# Side-chain swaps in a minibinder against a hydrogenase expression/formation protein

The target was a hydrogenase expression/formation protein from the Terrabacteria group.

Target sequence: MKKIVLLGIGNLLYSDEGLGVQVVQALQREYFFPDNVEVVDGGTQGLLLLEYLEEADYFLCVDAVNGGEEPGTLIRMEREELPHYVGIKMSQHQLGFQEVLALARLRGTLPEKIVLLGLQPASFDFGMELSAPIYQALPTLKEALLEQLREWDAMPLKIE

Starting binder: SNEEEEEEERKILINNYLNVLANIDYDDEKNLELIKEILEEIAKLLGKVKDKEFRERVERKIEEAAEKVTNPEAKRKFEEFKKELEEQRRQ

Structure prediction before any mutation:
């Protein structure tokens, strides 16, 4: 059985920068995950994320992604596309997922499958509220995440 | 072309490794092996990069990082890296 990590990245204090963490937290409240799926609030942990990446056979990452699209646009990237990944940083001294991916590549520990799912953000104002375009796009992002888990034979069971 | 895409990918990787070096704690002994691995990989990738201006920019950024290091073992890793690059230029 493959070990799967679902990990949200971002800073909850800066509007849409927190969307990856907010979506993962919402899924944790709404679903029971299979035993082989580890669901992680990755926050802004930087290099500490390397351990999660190196432990996974399949890695599903959730983040705000600057793809040059309209706010709320769903963006999907796989292993071959990840060198062009542009995450959101509020500080020039913050290490992002790009650097962690490069380290795993160097160490020969990249997961067999890596998918990033995210939304084009609209706002990074101080505050915990998501912008309207992001809030409206959350159901689409959640469904994309669930579909990816289903494709990996790891569909969660909704809590009723 | 494939060759141009490979060179661009090498530059992207080098830049990501430089970002780690700019933000890593050089006094934390847990990072010493990682610093060594990063520097060795940068040297390897640079040996395949044909863009001379890019190579010079990378060398300057590493020299700037090295000037701020006080940990003796980390300093030795930077000196080994400089020696590696000098050997590459003689080829």
């Amino acid at each position: 059985m493959k070990k799967i990590v679902l990990l949200g990245i971002g800073n909850l204090l800066y509007s849409d920068e927190g969307l990856g963490v907010q979506v993962v937290q919402a899924l944790q409240r709404e679903y029971f995950f299979p035993d082989n799926v580890e669901v992680v609030d990755g926050g802004t942990q930087g290099l500490l994320l390397l351990e999660y990446l190196e432990e996974a056979d399949y890695f599903l990452c959730v983040d705000a992604v600057n793809g040059g699209e309209e706010p709320g646009t769903l963006i999907r990237m796989e292993r071959e596309e990840l060198p062009h990944y542009v995450g959101i940083k509020m500080s020039q001294h913050q290490l992002g997922f790009q650097e962690v991916l490069a380290l795993a590549r160097l160490r020969g520990t990249l997961p067999e499958k890596i998918v990033l799912l995210g939304l084009q953000p609209a706002s990074f104002d101080f505050g915990m509220e998501l912008s309207a375009p992001i809030y409206q796009a959350l159901p689409t992002l959640k469904e994309a995440l669930l579909e990816q888990l289903r494709e990996w034979d790891a569909m969660p069971l909704k809590i009723e | 072309s494939n060759e141009e895409e490979e060179e661009e990918e090498r530059k992207i990787l080098i830049n990501n490794y430089l970002n780690v070096l700019a933000n890593i704690d050089y006094d934390d002994e847990k990072n010493l092996e990682l610093i060594k691995e990063i520097l060795e990989e940068i040297a390897k990738l640079l040996g395949k990069v044909k863009d001379k201006e890019f190579r010079e920019r990378v060398e300057r950024k590493i020299e700037e990082a090295a000037e701020k290091v006080t940990n003796p073992e980390a300093k030795r890793k930077f000196e080994e890296f400089k020696k590696e690059l000098e050997e590459q230029r003689r080829q």

All structures and binding outcomes here were computed, not measured.

## Step 1: Asn16 to Glu, Glu37 to Leu

Swapping the binder's Asn16 to Glu and Glu37 to Leu sharply reduced predicted binding. Asn16, in helix 1, had rested against the target's Gln98, while Glu37, in helix 2, had formed a salt bridge with its Arg107. The variant could not be placed reliably. Losing that bridge or adding a negative charge near the target's Glu99 may have hurt. The starting design remained the template.

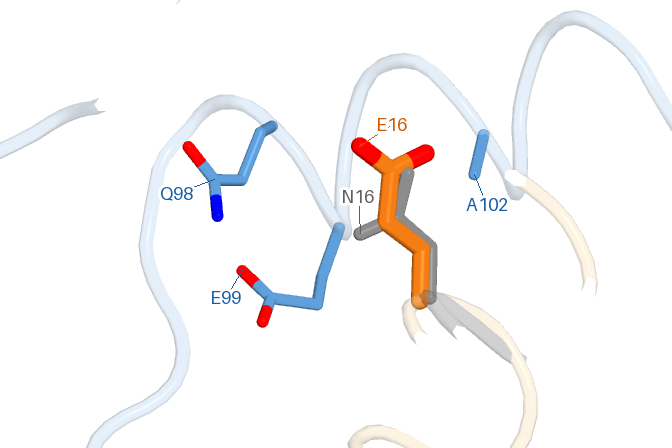
Asn16 to Glu beside Gln98, Glu99 and Ala102, with the old side chain gray, the new one orange and target residues blue. These views use one predicted model apiece and draw its polar contacts as dashes; only those that persist from model to model count as bonds in the text.

## Step 2: Ile38 to Val, Leu85 to Val

With Ile38 to Val and Leu85 to Val, predicted binding improved. In helix 2, Ile38 had packed against the target's Leu103, whereas the smaller Val only grazed Leu103 and Leu106. Binder position 85, in helix 4, made no lasting target contact either way. These contacts did not explain the gain, but both swaps entered the template.

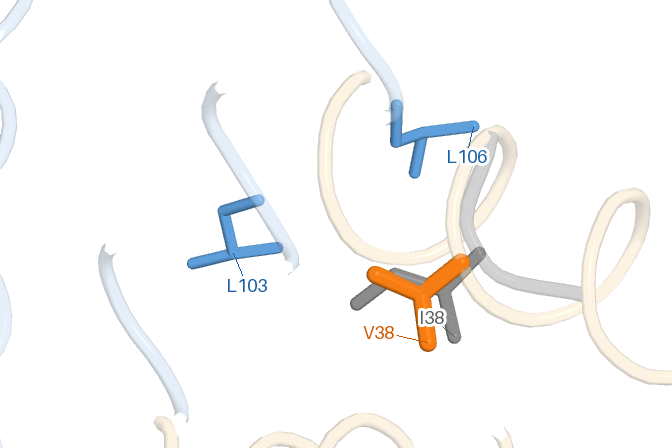
Ile38 to Val near the target's Leu103 and Leu106.

## Step 3: Leu13 to Tyr, Tyr17 to Phe

Two helix 1 swaps, Leu13 to Tyr and Tyr17 to Phe, gave a design expected to be a stronger binder. Leu13 had leaned on the target's Arg105. Tyr added a hydrogen bond to that residue and reached Ala102. At binder position 17, Phe gave up a hydrogen bond to the target's Ala102 backbone but covered Leu103 as well as Ala102 and Leu106, a nonpolar patch that plausibly suited a bare ring. Both were kept.

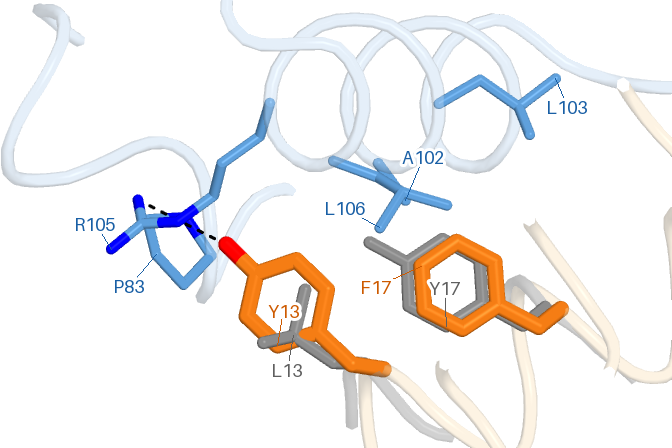
Leu13 to Tyr and Tyr17 to Phe with the target's Ala102, Leu103, Arg105 and Leu106.

## Step 4: Asn19 to Ile, Asn23 to Thr

Predicted binding was reduced by Asn19 to Ile and Asn23 to Thr, both in helix 1. Ile still touched the target's Glu99 but could not supply the hydrogen bond Asn19 had made, a possible cause of the decline. Thr, like Asn23, lay against the target's His93 and Leu95. Neither swap was retained.

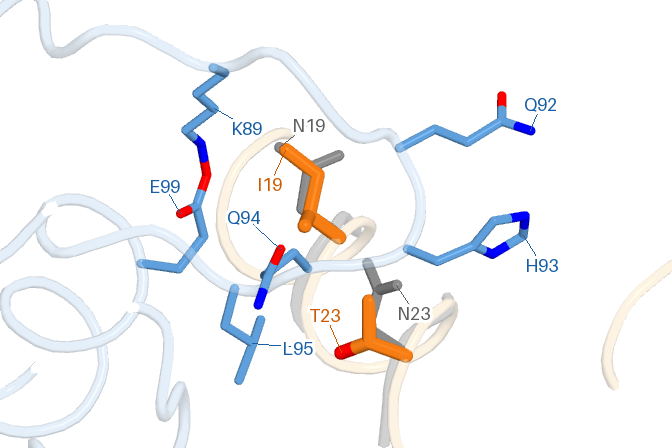
Asn19 to Ile and Asn23 to Thr by the target's His93, Leu95 and Glu99.

## Step 5: Tyr13 to Phe, Phe17 to Val

The variant carrying Tyr13 to Phe and Phe17 to Val was expected to be a weaker binder. Without a hydroxyl, Phe13 lost the hydrogen bond to the target's Arg105, though it gained contact with Leu106. Val17 reached only the target's Ala102, apparently too short to span the neighboring leucines. The template stood.

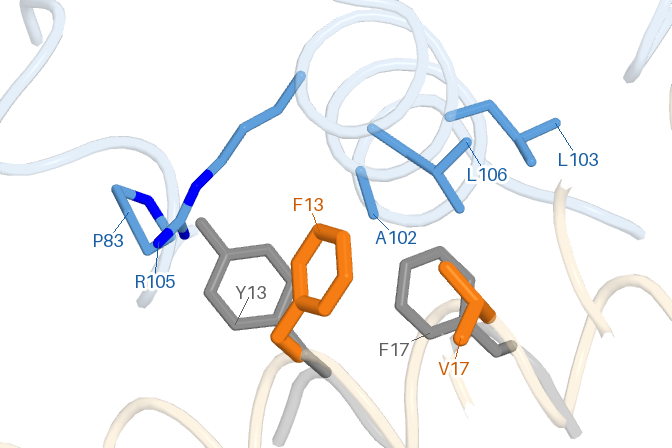
Tyr13 to Phe and Phe17 to Val facing the target's Ala102, Leu103, Arg105 and Leu106.

## Step 6: Asn16 to Leu

On its own, Asn16 to Leu improved predicted binding. Both side chains sat against the target's Gln98, Glu99 and Ala102, but Leu probably matched the alanine and the carbon stems of the other two better. The binder's Glu9, earlier in helix 1, also gained a salt bridge with the target's Arg105. Leu16 joined the template.

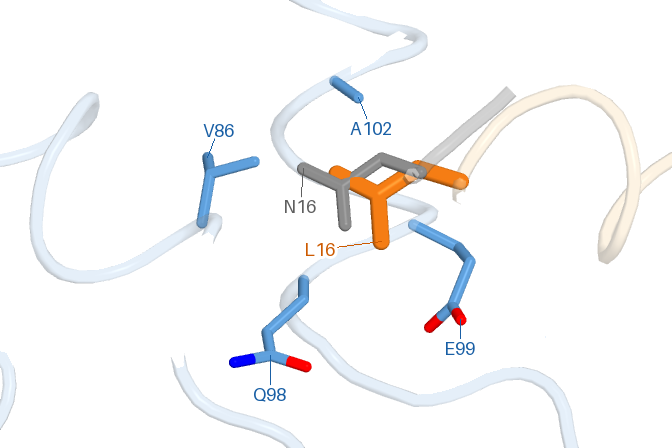
Asn16 to Leu against the target's Gln98, Glu99 and Ala102.

## Step 7: Phe17 to Ile, Glu37 to Ala

Pairing Phe17 to Ile with Glu37 to Ala greatly reduced predicted binding. Ile17 held on to the target's Ala102 but lost both leucines, and Ala37 could not form the bridge to Arg107. The binder's Glu9 and Tyr13 also lost their polar links to the target's Arg105, suggesting a wider loosening. The pair was discarded.

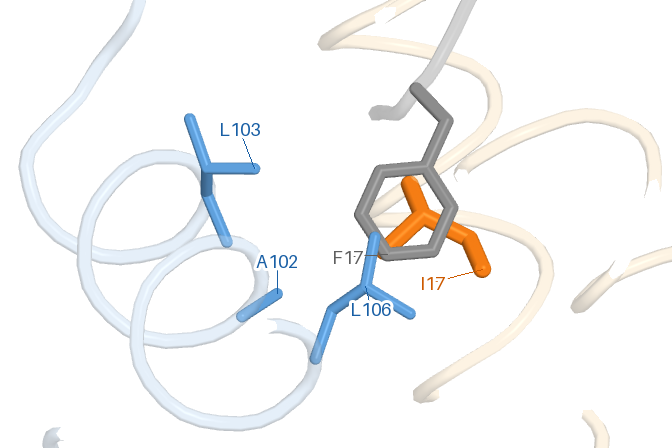
Phe17 to Ile at the target's Ala102, Leu103 and Leu106.

## Step 8: Phe17 to Ile, Glu37 to Asp

Phe17 to Ile with Glu37 to Asp was also expected to be a much weaker binder, so the template stayed. The same contacts disappeared. Asp kept the negative charge but made no bridge to the target's Arg107, perhaps because it is a carbon shorter than Glu. With Ile17 in both variants, the cost of changing Glu37 could not be separated out.

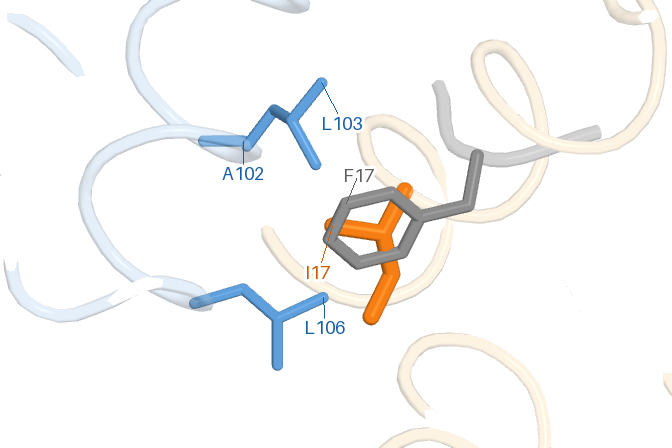
Phe17 to Ile alongside the target's Ala102, Leu103 and Leu106.

## Step 9: Phe17 to Met, Asn19 to Lys

Predicted binding fell steeply with Phe17 to Met and Asn19 to Lys. Flexible Met reached the target's Ala102 and Leu103 but missed Leu106. Lys formed a salt bridge with the target's Glu99, replacing Asn19's hydrogen bonds to that residue and the Gln94 backbone. The new charge pair apparently did not offset the losses, and both swaps were dropped.

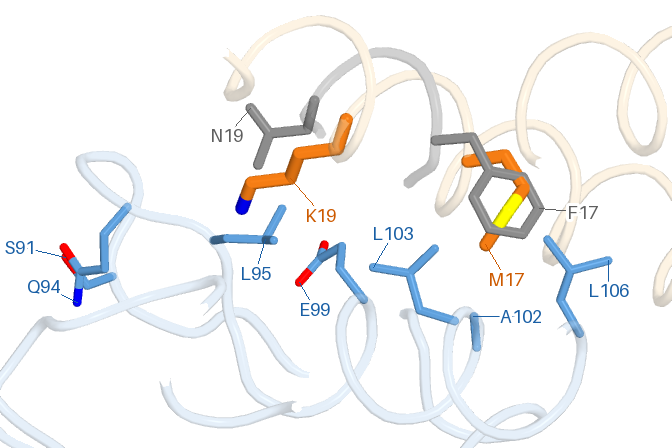
Phe17 to Met and Asn19 to Lys among the target's Gln94, Glu99, Ala102, Leu103 and Leu106.

## Step 10: Glu9 to Ala, Leu34 to Val

Glu9 to Ala together with Leu34 to Val reduced predicted binding. Ala9 gave up the salt bridge to the target's Arg105. In helix 2, Leu34 had touched the target's Leu47 and Leu103, while the shorter Val reached only Leu103. Either loss could have mattered, and the template was unchanged.

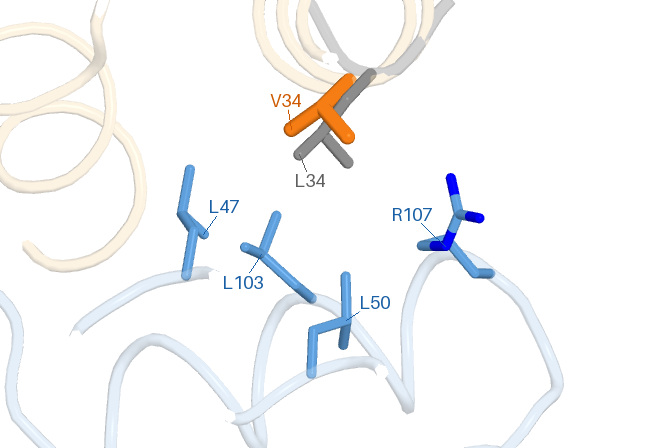
Leu34 to Val near the target's Leu47 and Leu103.

## Step 11: Tyr13 to Asn, Val38 to Leu

A weaker binder was expected from Tyr13 to Asn and Val38 to Leu. Small, polar Asn only brushed the target's Arg105, losing the ring's packing and hydrogen bond. Leu38 added bulk yet scarcely met the target's Leu103, from which the binder's Phe17 and Val20 also pulled away. Neither swap went forward.

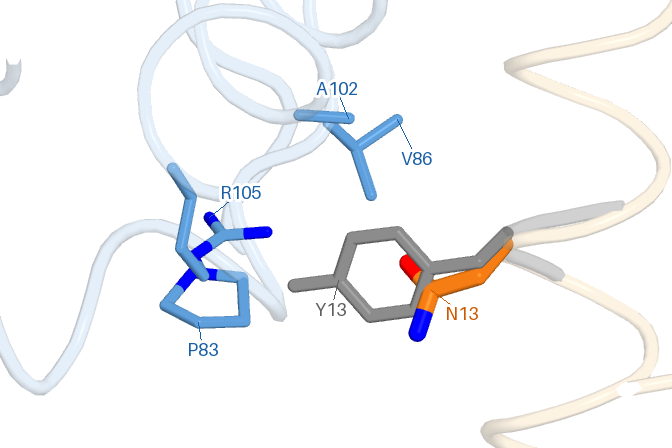
Tyr13 to Asn beside the target's Ala102 and Arg105.

## Step 12: Ile12 to Leu, Leu16 to Phe

Predicted binding improved with Ile12 to Leu and Leu16 to Phe, both in helix 1. Ile12 had made no lasting contact, but Leu settled against the target's Pro83 and His84. Phe16 kept its predecessor's partners and also reached Pro83. The binder's Glu9 now hydrogen-bonded to the target's His84, while both Glu9 and Tyr13 lost their polar links to Arg105. Broader packing seemingly outweighed those losses, and this became the template.

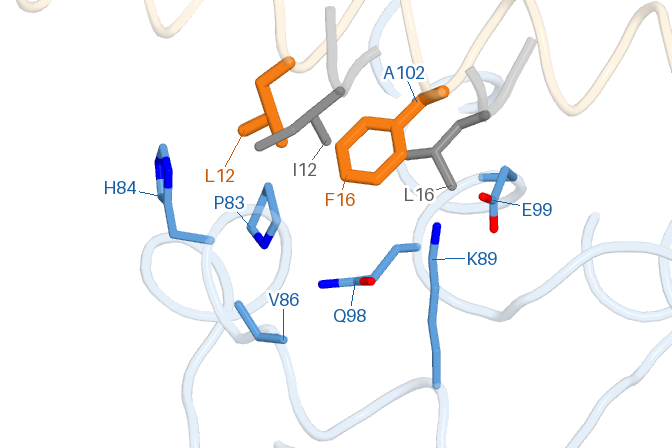
Ile12 to Leu and Leu16 to Phe with the target's Pro83, His84, Gln98, Glu99 and Ala102.

## Step 13: Phe17 to Asp

The single swap Phe17 to Asp drastically reduced predicted binding, and no reliable complex emerged. Phe had covered the target's Ala102, Leu103 and Leu106, where a small, charged side chain would probably pay to shed water and gain little packing. The template kept Phe17.

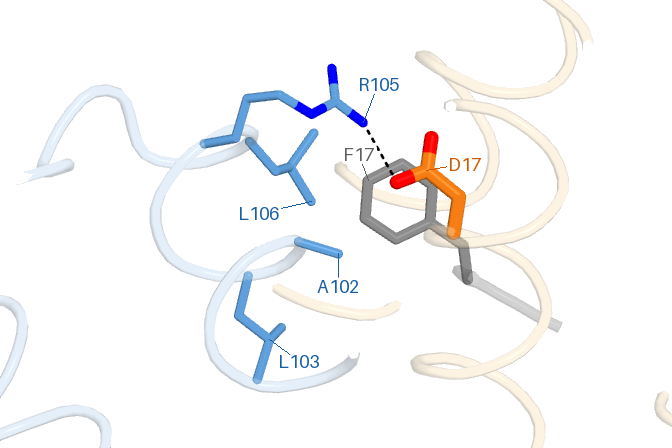
Phe17 to Asp at the target's Ala102, Leu103 and Leu106.

## Step 14: Glu9 to Gln, Glu41 to Met

With Glu9 to Gln and Glu41 to Met, the design was expected to be a far weaker binder. Neutral Gln lost the hydrogen bond to the target's His84, while Met41, in helix 2, lay against Leu106 as Glu had. The binder's Leu12 and Phe16 slipped off the target's His84 and Pro83, respectively, hinting that Glu9 had steadied this region. Tyr13 regained its hydrogen bond to the target's Arg105, but the pair was rejected.

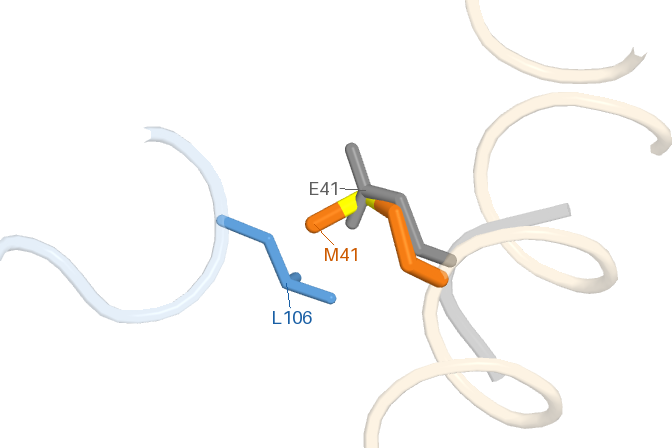
Glu41 to Met next to the target's Leu106.

## Step 15: Glu9 to Leu, Tyr13 to Ile

Glu9 to Leu plus Tyr13 to Ile left predicted binding much reduced, with no dependable placement on the target. Leu could not reproduce Glu9's hydrogen bond to the target's His84, and Ile lacked the ring that had spanned Pro83, Ala102 and Arg105. Either may have contributed, and the template stood.

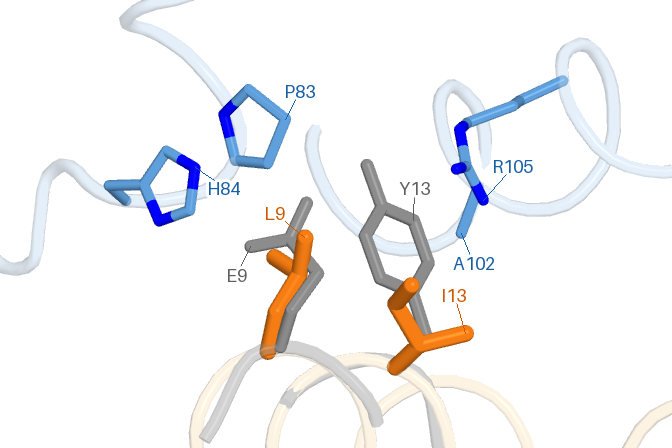
Glu9 to Leu and Tyr13 to Ile, overlaid on the template's pose, near the target's Pro83, His84, Ala102 and Arg105.

## The final design

The step 12 template was the best overall, with a confidently modelled interface and predicted binding greatly improved over the start. It carried Ile12 to Leu, Leu13 to Tyr, Asn16 to Phe, Tyr17 to Phe, Ile38 to Val and Leu85 to Val.

Final binder: SNEEEEEEERKLYINFFLNVLANIDYDDEKNLELIKEVLEEIAKLLGKVKDKEFRERVERKIEEAAEKVTNPEAKRKFEEFKKEVEEQRRQ

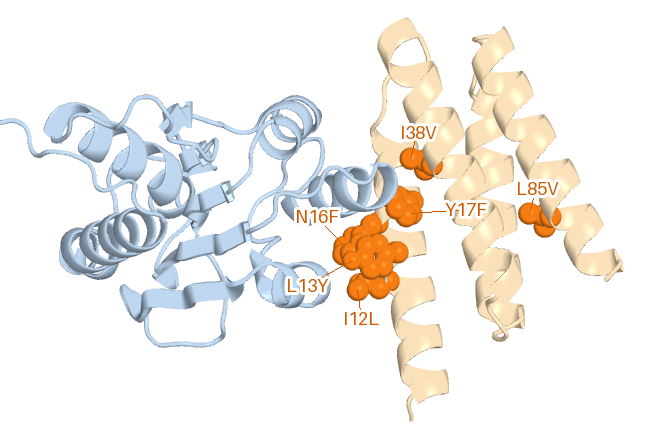
The final complex, with the target pale blue, the binder pale orange and side chains that differ from the start as orange spheres.

## What this target wants

The predictions favored a large nonpolar face on binder helix 1: Phe17 over the target's Ala102, Leu103 and Leu106, with Leu12, Tyr13 and Phe16 extending the packing to Pro83. The binder's Val20 and Leu34 also covered the target's Leu103. Around that core, the favored design paired binder Glu9 with target His84, Asn19 with Glu99, and Glu37 with Arg107.

The predictions argued against charge at binder position 17, nonaromatic residues at 13 or 17, shortening Leu34, and replacing those polar partners. Because most swaps came in pairs, the clearest lessons were the isolated ones: Leu was favored over Asn at position 16, and Phe strongly over Asp at 17.